Engineer: The target is a bacterial DUF4160 domain-containing protein, with this sequence: MSELGRGGTTADELFLMTNLFPATTGLPMVVWVGPSYGAPHDVRVKVMQAHGTRMDPGNLAVVGLRPRPHVVAGRLSAADLRAVTQWIALNEKAILDHWNGLTDGAQLAQRLQPISPPIPP

The starting antibody Fv, numbered sequentially along each chain, is: VH: EVKLVESGGGLVQPGGSRKLSCAASGFTFSSYAMAWVRQAPGKGPEWVAFIEYDGSQKYYADTVTGRFTISRENAKNTLYLEMSSLRSEDTAMYYCARSTVDEDGDEFMDYWGQGTSVTVSS VL: DVVMTQTPLSLPVSLGDQASISCRSSQSLLNGYGNNLLHWYLQKPGQSPKLLIYKASNRFSGVPDRFSGSGSGTDFTLKISRVEAEDLGVYFCSQSKLMFDTFGGGTKLEIK

Predicted structure:
């Protein structure tokens, strides 16, 4: 009963996505990128609302890419949204190719560029 | 015909406050994101603030964060910029601009108003 | 922030000349959808900027066909095939790919 009203990402959904740690992205939190899997919405990424390497499906924000990066669900501080936005703009082609099924998770990870300078977790 | 008319500028002392307005007509105001852009004399334009079509998200340049507030009244087709703690470097012509999203999903500013001048002088 | 560098700063011409203005960005403006988010504005004396070219090469509504834009990635060019008196003013490039649009410092097109 309590799980039904929560609204959000399950651990099973995150398992189907590529998880990206601060060392890879230069961002202060964990990020997930995945293929569309037939989703009725446009491309989105998921990010932890908390800094560090913790992966908690109950504590995510969802960020849509179009027309510009914006929070769809959850909350990010202004600083965190700015950082995530910079990372998305830098990596938009790689994220889109993966969303469209053109790359697997390893290929995605190889194409991604970290923001510079990195923001400590 | 898209029309944007700014008002509320003038001379103000350092540390002072001012509220700018932008009256919009000729389009469905509530469907468009809006921006304030300023231009100091002899300089290129500088993006200042941006607000989503419904006011749900607001963004500010680092140079104005904490001092300026963007807002909108969709029922009145009006965009606002509240400015406080004004400094001499805030002296500029202030324009409101409409942000549009084209059929490809790409966003850019297509129409600008005539501007209202703000001069911060001791 | 994306730095937009325009050259030249001043471009003296005679009416009827071809004019060419360059804009270079510090980062690629090509987005993941294959579009260059680079735009050109003209600011005539005493007026606000008016959009001329959007997404590198598309003429905005009402812009004469003597204006054309080209380029991709970091290097972009605005050309005017035959300069007319109403074309005089300051030209700005801008980018909208990365958060917080940025503008070039301007190129003044003026009569010799």
């Amino acid at each position: 009963m309590s799980e039904l009203g929560r609204g959000g990402t399950t651990a099973d959904e995150l398992f189907l996505m590529t998880n990206l740690f601060p060392a890879t992205t230069g961002l202060p939190m964990v990020v997930w990128v995945g293929p569309s899997y037939g989703a009725p919405h446009d491309v989105r990424v998921k990010v932890m609302q908390a800094h560090g390497t913790r992966m908690d499906p109950g504590n995510l924000a969802v960020v849509g890419l179009r027309p510009r990066p914006h929070v769809v669900a959850g909350r990010l501080s202004a600083a965190d949204l700015r950082a995530v936005t910079q990372w998305i703009a830098l990596n938009e082609k790689a994220i889109l190719d993966h969303w469209n099924g053109l790359t697997d998770g390893a290929q995605l990870a190889q194409r991604l560029q970290p923001i510079s300078p990195p923001i400590p977790p | 015909e898209v029309k944007l008319v700014e008002s509320g500028g003038g001379l103000v002392q350092p540390g002072g406050s001012r509220k700018l307005s932008c009256a919009a007509s000729g389009f469905t105001f509530s469907s468009y994101a809006m921006a304030w852009v300023r231009q100091a004399p002899g300089k290129g334009p500088e993006w200042v603030a941006f607000i989503e079509y419904d006011g749900s998200q607001k963004y500010y340049a680092d140079t104005v964060t904490g001092r300026f507030t963007i807002s909108r009244e969709n029922a009145k087709n009006t965009l606002y910029l509240e400015m406080s703690s004004l400094r001499s470097e805030d002296t500029a012509m202030y324009y409101c601009a409409r942000s549009t999203v084209d059929e490809d999903g790409d966003e850019f500013m297509d129409y600008w108003g005539q501007g209202t001048s703000v001069t911060v002088s001791s | 922030d994306v730095v937009m560098t325009q050259t030249p700063l001043s471009l003296p011409v005679s009416l009827g000349d071809q004019a060419s203005i360059s804009c270079r960005s510090s980062q690629s403006l090509l987005n993941g959808y294959g579009n260059n988010l680079l735009h050109w504005y003209l600011q005539k004396p005493g007026q606000s900027p008016k959009l001329l070219i959007y997404k590198a090469s598309n003429r905005f509504s009402g812009v004469p066909d003597r204006f054309s834009g080209s380029g991709s990635g970091t290097d972009f060019t605005l050309k005017i095939s035959r300069v007319e008196a109403e074309d005089l003013g300051v030209y700005f490039c801008s980018q909208s790919k990365l958060m917080f649009d940025t503008f070039g410092g301007g190129t003044k097109l003026e009569i010799k």

Analyst: Nothing here is measured in a lab, so every structure and every call on a mutation is a computed prediction.

Engineer: The first candidate is heavy-chain Ser99Asn, in CDR-H3. How does it fare?

Analyst: It is predicted to be damaging. Ser99 has no consistent contact with the target in the starting design, and with asparagine the complex cannot be placed reliably. The contacts do not explain why, and the starting design remains the parent.

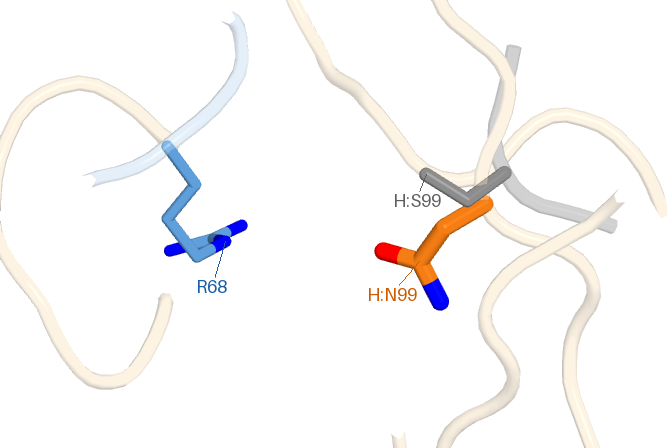
Heavy-chain Ser99Asn beside target Arg68, with the old side chain in gray, the new one in orange and target residues in blue. In every panel, a dashed line is a polar contact in that particular model; the description keeps to bonds found in a majority of the models.

Engineer: What about heavy-chain Gly105Trp, in the same loop?

Analyst: That is predicted to be damaging too. Gly105 hydrogen-bonds through its backbone to Arg66, in a target loop, while the tryptophan candidate has no dependable binding geometry. Glycine allows close approaches and backbone angles that other residues resist, so a bulky indole may disturb that fit.

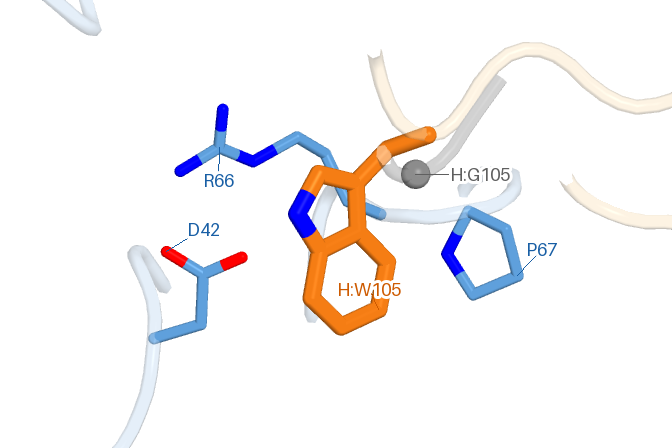
Heavy-chain Gly105Trp with target Asp42, Arg66 and Pro67.

Engineer: And light-chain Phe100Leu, in CDR-L3?

Analyst: The prediction is that it is damaging. Phe100 rests against Arg82 on a target helix, and with leucine the model is unsure how the proteins meet. Leucine is still hydrophobic, but it lacks the flat aromatic face that suits an arginine neighbour, which may be what matters.

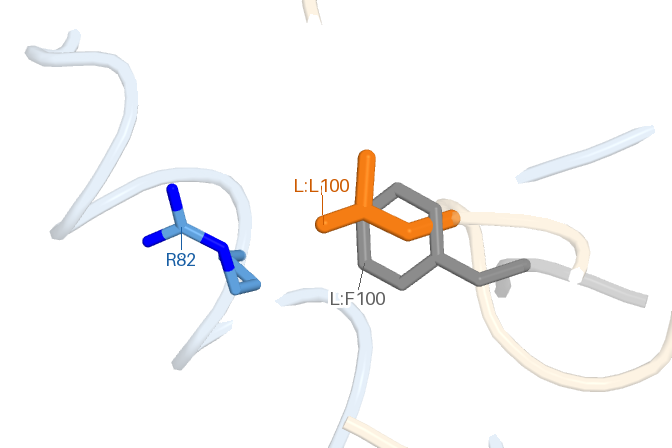
Light-chain Phe100Leu with target Arg82.

Engineer: What does light-chain Gly32Leu do in CDR-L1?

Analyst: It comes out as damaging in the prediction. The backbone of Gly32 hydrogen-bonds to the target's helical Glu92, whereas leucine yields no trustworthy complex. A side chain could crowd this approach or change the shape of the loop.

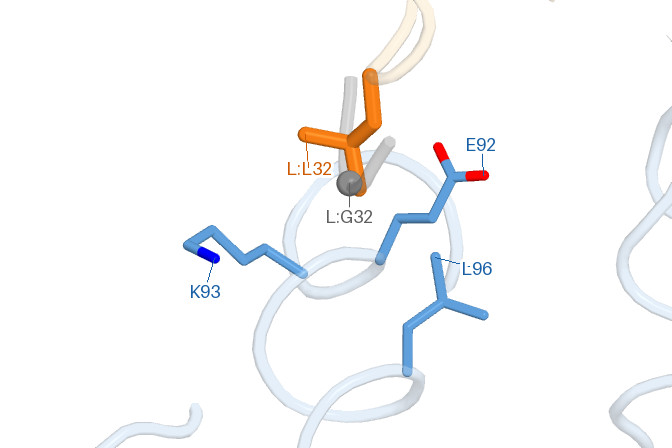
Light-chain Gly32Leu with target Glu92, Lys93 and Leu96.

Engineer: Back in CDR-L3, how about light-chain Leu98Arg?

Analyst: Arginine is predicted to be damaging there. Leu98 lies against the target's helical Ala89, and the candidate's placement is uncertain. Alanine offers a small nonpolar surface and nothing to pair with a charge, so the site probably prefers a hydrophobic partner.

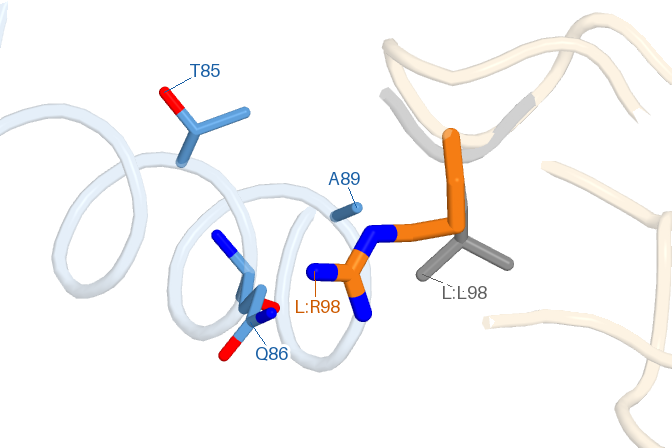
Light-chain Leu98Arg, overlaid on the parent's pose, with target Thr85, Gln86 and Ala89.

Engineer: Suppose we take light-chain Phe100His.

Analyst: That is also predicted to be damaging. The parent's phenylalanine meets target Arg82, but histidine, like leucine, leaves the docking unresolved. Its ring is smaller and more polar, which suggests that the position needs both the breadth and the nonpolar face of phenylalanine.

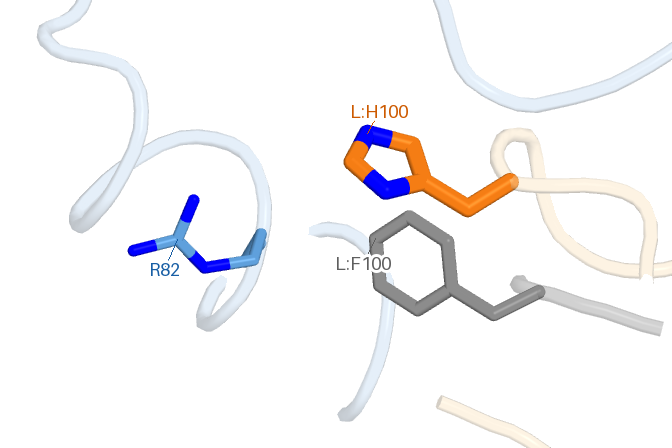
Light-chain Phe100His with target Arg82.

Engineer: What happens next door with light-chain Asp101Tyr?

Analyst: The predicted effect is damaging. Asp101 forms a salt bridge with Arg68 in the target loop, and the tyrosine candidate has no convincing arrangement. Tyrosine can lie against arginine but cannot balance its charge, a plausible reason for the decline.

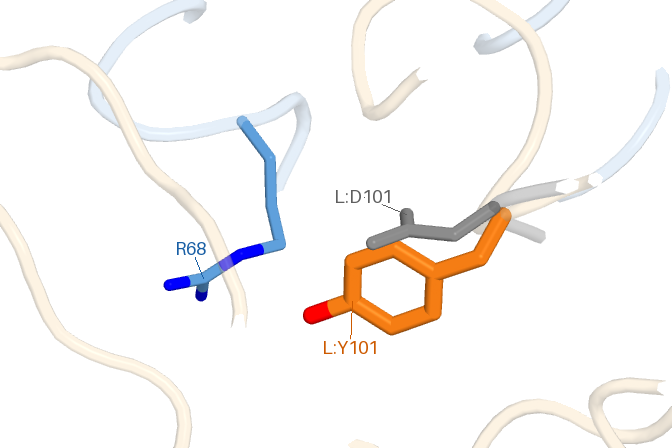
Light-chain Asp101Tyr with target Arg68.

Engineer: How does light-chain Gly32Pro compare with the parent?

Analyst: It is predicted to be damaging. The complex becomes uncertain, so the glycine's backbone bond to target Glu92 cannot be followed into the candidate. Proline restricts the backbone and has no amide hydrogen to donate. Taken with leucine, it suggests that glycine's small size or flexibility is needed here.

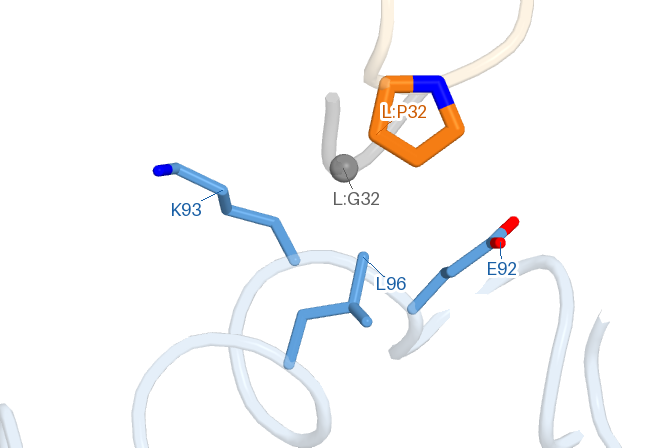
Light-chain Gly32Pro with target Glu92, Lys93 and Leu96.

Engineer: And light-chain Ser96Asp, in CDR-L3?

Analyst: Damaging, according to the prediction. Ser96 only grazes target Arg68, and aspartate gives no reliable structure in which to look for a salt bridge. Heavy-chain Glu107 and light-chain Asp101 already pair with that arginine, so another acid might bring more repulsion than attraction.

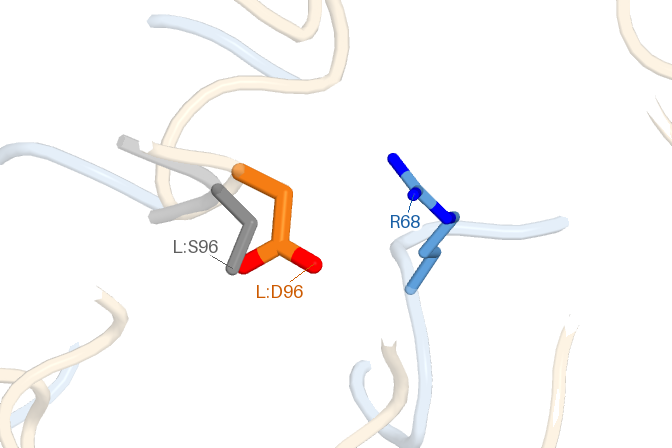
Light-chain Ser96Asp with target Arg68.

Engineer: What is the call on heavy-chain Asp106Asn, in CDR-H3?

Analyst: This mutation is predicted to be damaging. Asp106 makes a salt bridge to target Arg66, and with asparagine no binding mode is well supported. The side chains are almost the same shape, which points to the negative charge as the useful feature. The parent is still the starting design.

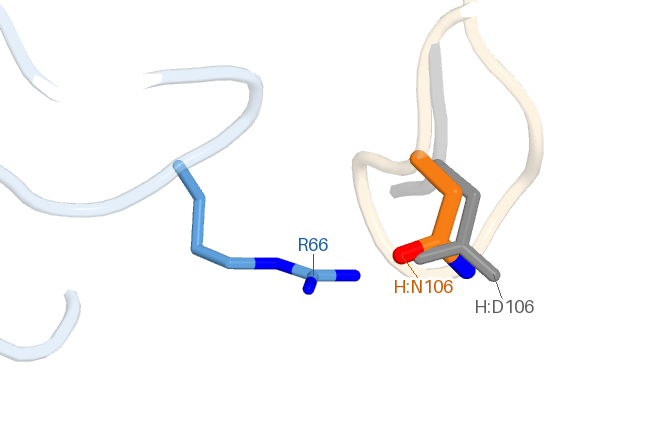
Heavy-chain Asp106Asn, overlaid on the parent's pose, with target Arg66.

Engineer: What about light-chain Leu98Phe?

Analyst: It is predicted to be strongly advantageous. Where leucine touches target Ala89, phenylalanine covers Leu90 as well. A broader hydrophobic side chain seems to suit this nonpolar patch of helix, in keeping with the arginine result.

Elsewhere, heavy-chain Phe50 now lies against target Arg68, and heavy-chain Tyr59 hydrogen-bonds to the backbone of target Pro69, so the whole Fv may be better seated. This candidate becomes the parent.

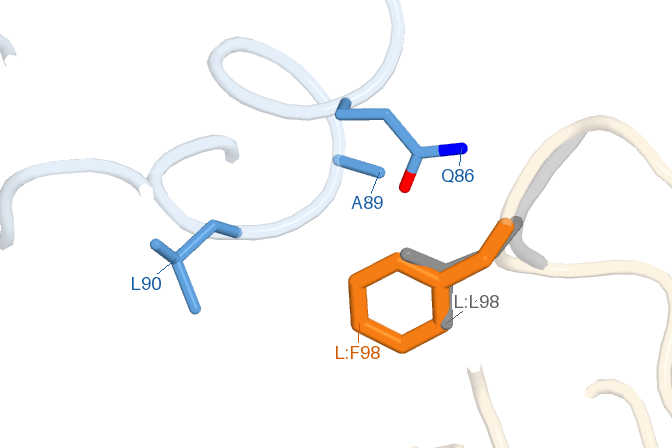
Light-chain Leu98Phe with target Gln86, Ala89 and Leu90.

Engineer: On that parent, what does heavy-chain Glu52Arg do in CDR-H2?

Analyst: The prediction calls it advantageous. Glu52 hardly reaches His70, on a target strand, while arginine both presses against it and hydrogen-bonds to it. Heavy-chain Gln57 also gains contact with target Leu81. Arginine's length and polar tip probably let it do both jobs at the histidine. It is carried forward with light-chain Phe98.

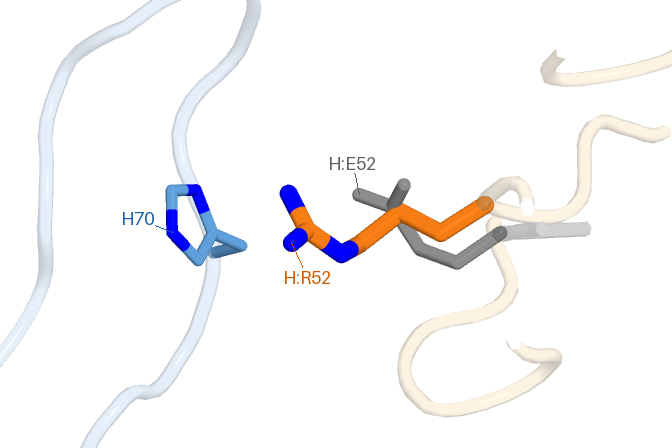
Heavy-chain Glu52Arg with target His70.

Engineer: How does heavy-chain Ser99Pro fare?

Analyst: It is predicted to be severely damaging. In this parent Ser99 brushes target Arg68, and proline keeps no lasting target contact. Heavy-chain Gln57 loses its hydrogen bond to the backbone of target Val71 and its contact with Leu81, leaning against Val71 instead. Serine's faint contact seems too little to explain so large a drop, so proline may be reshaping the base of CDR-H3 and shifting the interface.

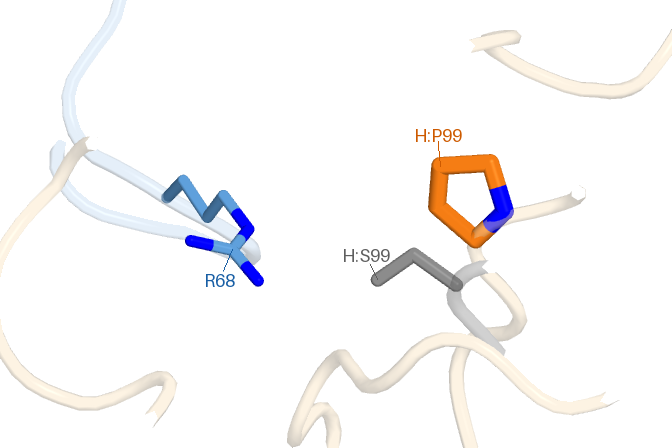
Heavy-chain Ser99Pro with target Arg68.

Engineer: And heavy-chain Asp104Gln, further along that loop?

Analyst: That one is predicted to be tolerated, with essentially no change. Aspartate and glutamine both hydrogen-bond to target Arg66 through their backbone, which likely explains why the charge is dispensable here, unlike at heavy-chain Asp106. With no gain, the parent keeps Asp104.

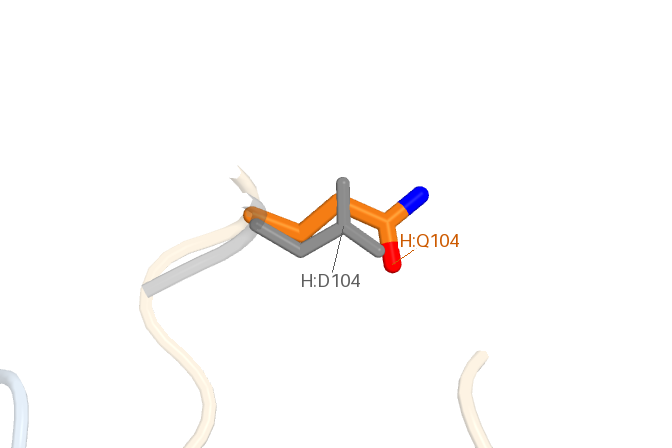
Heavy-chain Asp104Gln, with no target residue near enough to be drawn.

Engineer: What if the candidate is heavy-chain Arg52Phe?

Analyst: Phenylalanine is predicted to be damaging relative to the parent. It still sits against target His70 but cannot make arginine's hydrogen bond, and heavy-chain Gln57 loses touch with target Leu81. Together with the glutamate, this suggests that the site rewards close packing and hydrogen bonding in combination. Arg52 stays.

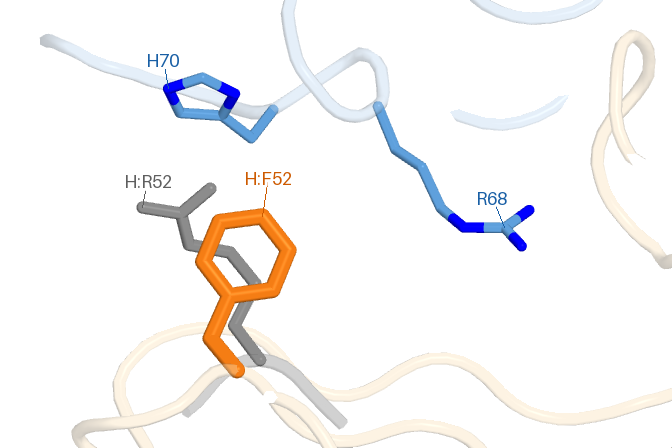
Heavy-chain Arg52Phe with target Arg68 and His70.

Engineer: What about heavy-chain Ser99Asn on the current parent?

Analyst: Here it is predicted to be advantageous, and it is kept. Serine's glancing contact with target Arg68 becomes a hydrogen bond from the longer asparagine. Heavy-chain Tyr59 also gains a hydrogen bond to target Thr85, and light-chain Lys97 gains contact with target Ala89.

The same mutation is predicted to be damaging in the starting design. Light-chain Phe98 and heavy-chain Arg52 may bring Arg68 within useful reach, though these candidates do not separate their roles in that reversal.

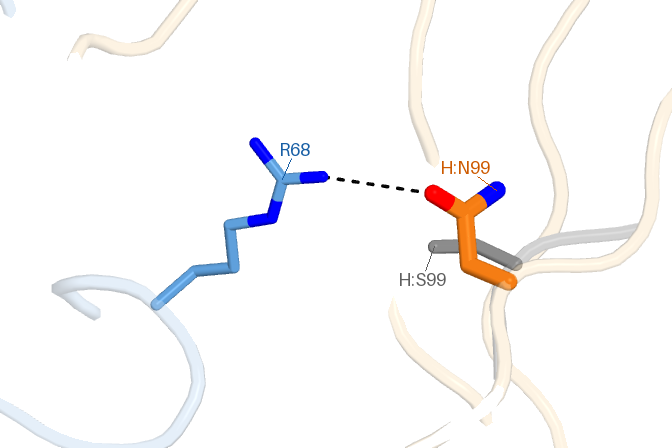
Heavy-chain Ser99Asn with target Arg68.

Engineer: Which design is best overall?

Analyst: The one combining light-chain Leu98Phe with heavy-chain Glu52Arg and Ser99Asn. Its predicted interface is confident and far better than that of the start. Its sequence is: VH: EVKLVESGGGLVQPGGSRKLSCAASGFTFSSYAMAWVRQAPGKGPEWVAFIRYDGSQKYYADTVTGRFTISRENAKNTLYLEMSSLRSEDTAMYYCARNTVDEDGDEFMDYWGQGTSVTVSS VL: DVVMTQTPLSLPVSLGDQASISCRSSQSLLNGYGNNLLHWYLQKPGQSPKLLIYKASNRFSGVPDRFSGSGSGTDFTLKISRVEAEDLGVYFCSQSKFMFDTFGGGTKLEIK

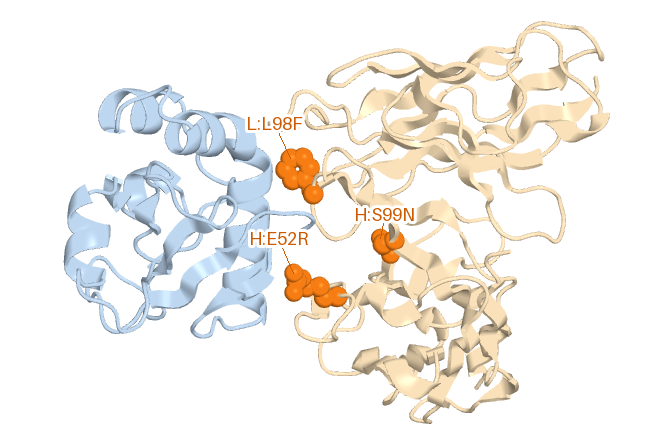
The final complex, with the target in pale blue, the binder in pale orange and the side chains that differ from the start as orange spheres.

Engineer: So what does this target want from a binder?

Analyst: The predictions favor acidic partners for its loop arginines: heavy-chain Asp106 for Arg66, and heavy-chain Glu107 and light-chain Asp101 for Arg68. A neutral hydrogen-bonding residue, heavy-chain Asn99, adds to this once the other two mutations are present. On the target's strand, His70 suits a long side chain that both packs and hydrogen-bonds, as heavy-chain Arg52 does.

On the helical surface, they favor phenylalanine at light-chain 98 over Ala89 and Leu90, and at light-chain 100 against Arg82. Heavy-chain Asp62, Gln57 and Tyr59 and light-chain Tyr33 also contribute contacts, though none is varied here. Glycine is favored at heavy-chain 105 and light-chain 32, where the backbone makes the bond, while heavy-chain 104 accepts glutamine as readily as aspartate.

The predictions argue against replacing those glycines, neutralizing heavy-chain Asp106 or light-chain Asp101, or trading light-chain Phe100 for leucine or histidine. They also disfavor a positive charge at light-chain 98, an extra acid at light-chain 96, phenylalanine in place of heavy-chain Arg52 and, especially, proline at heavy-chain 99.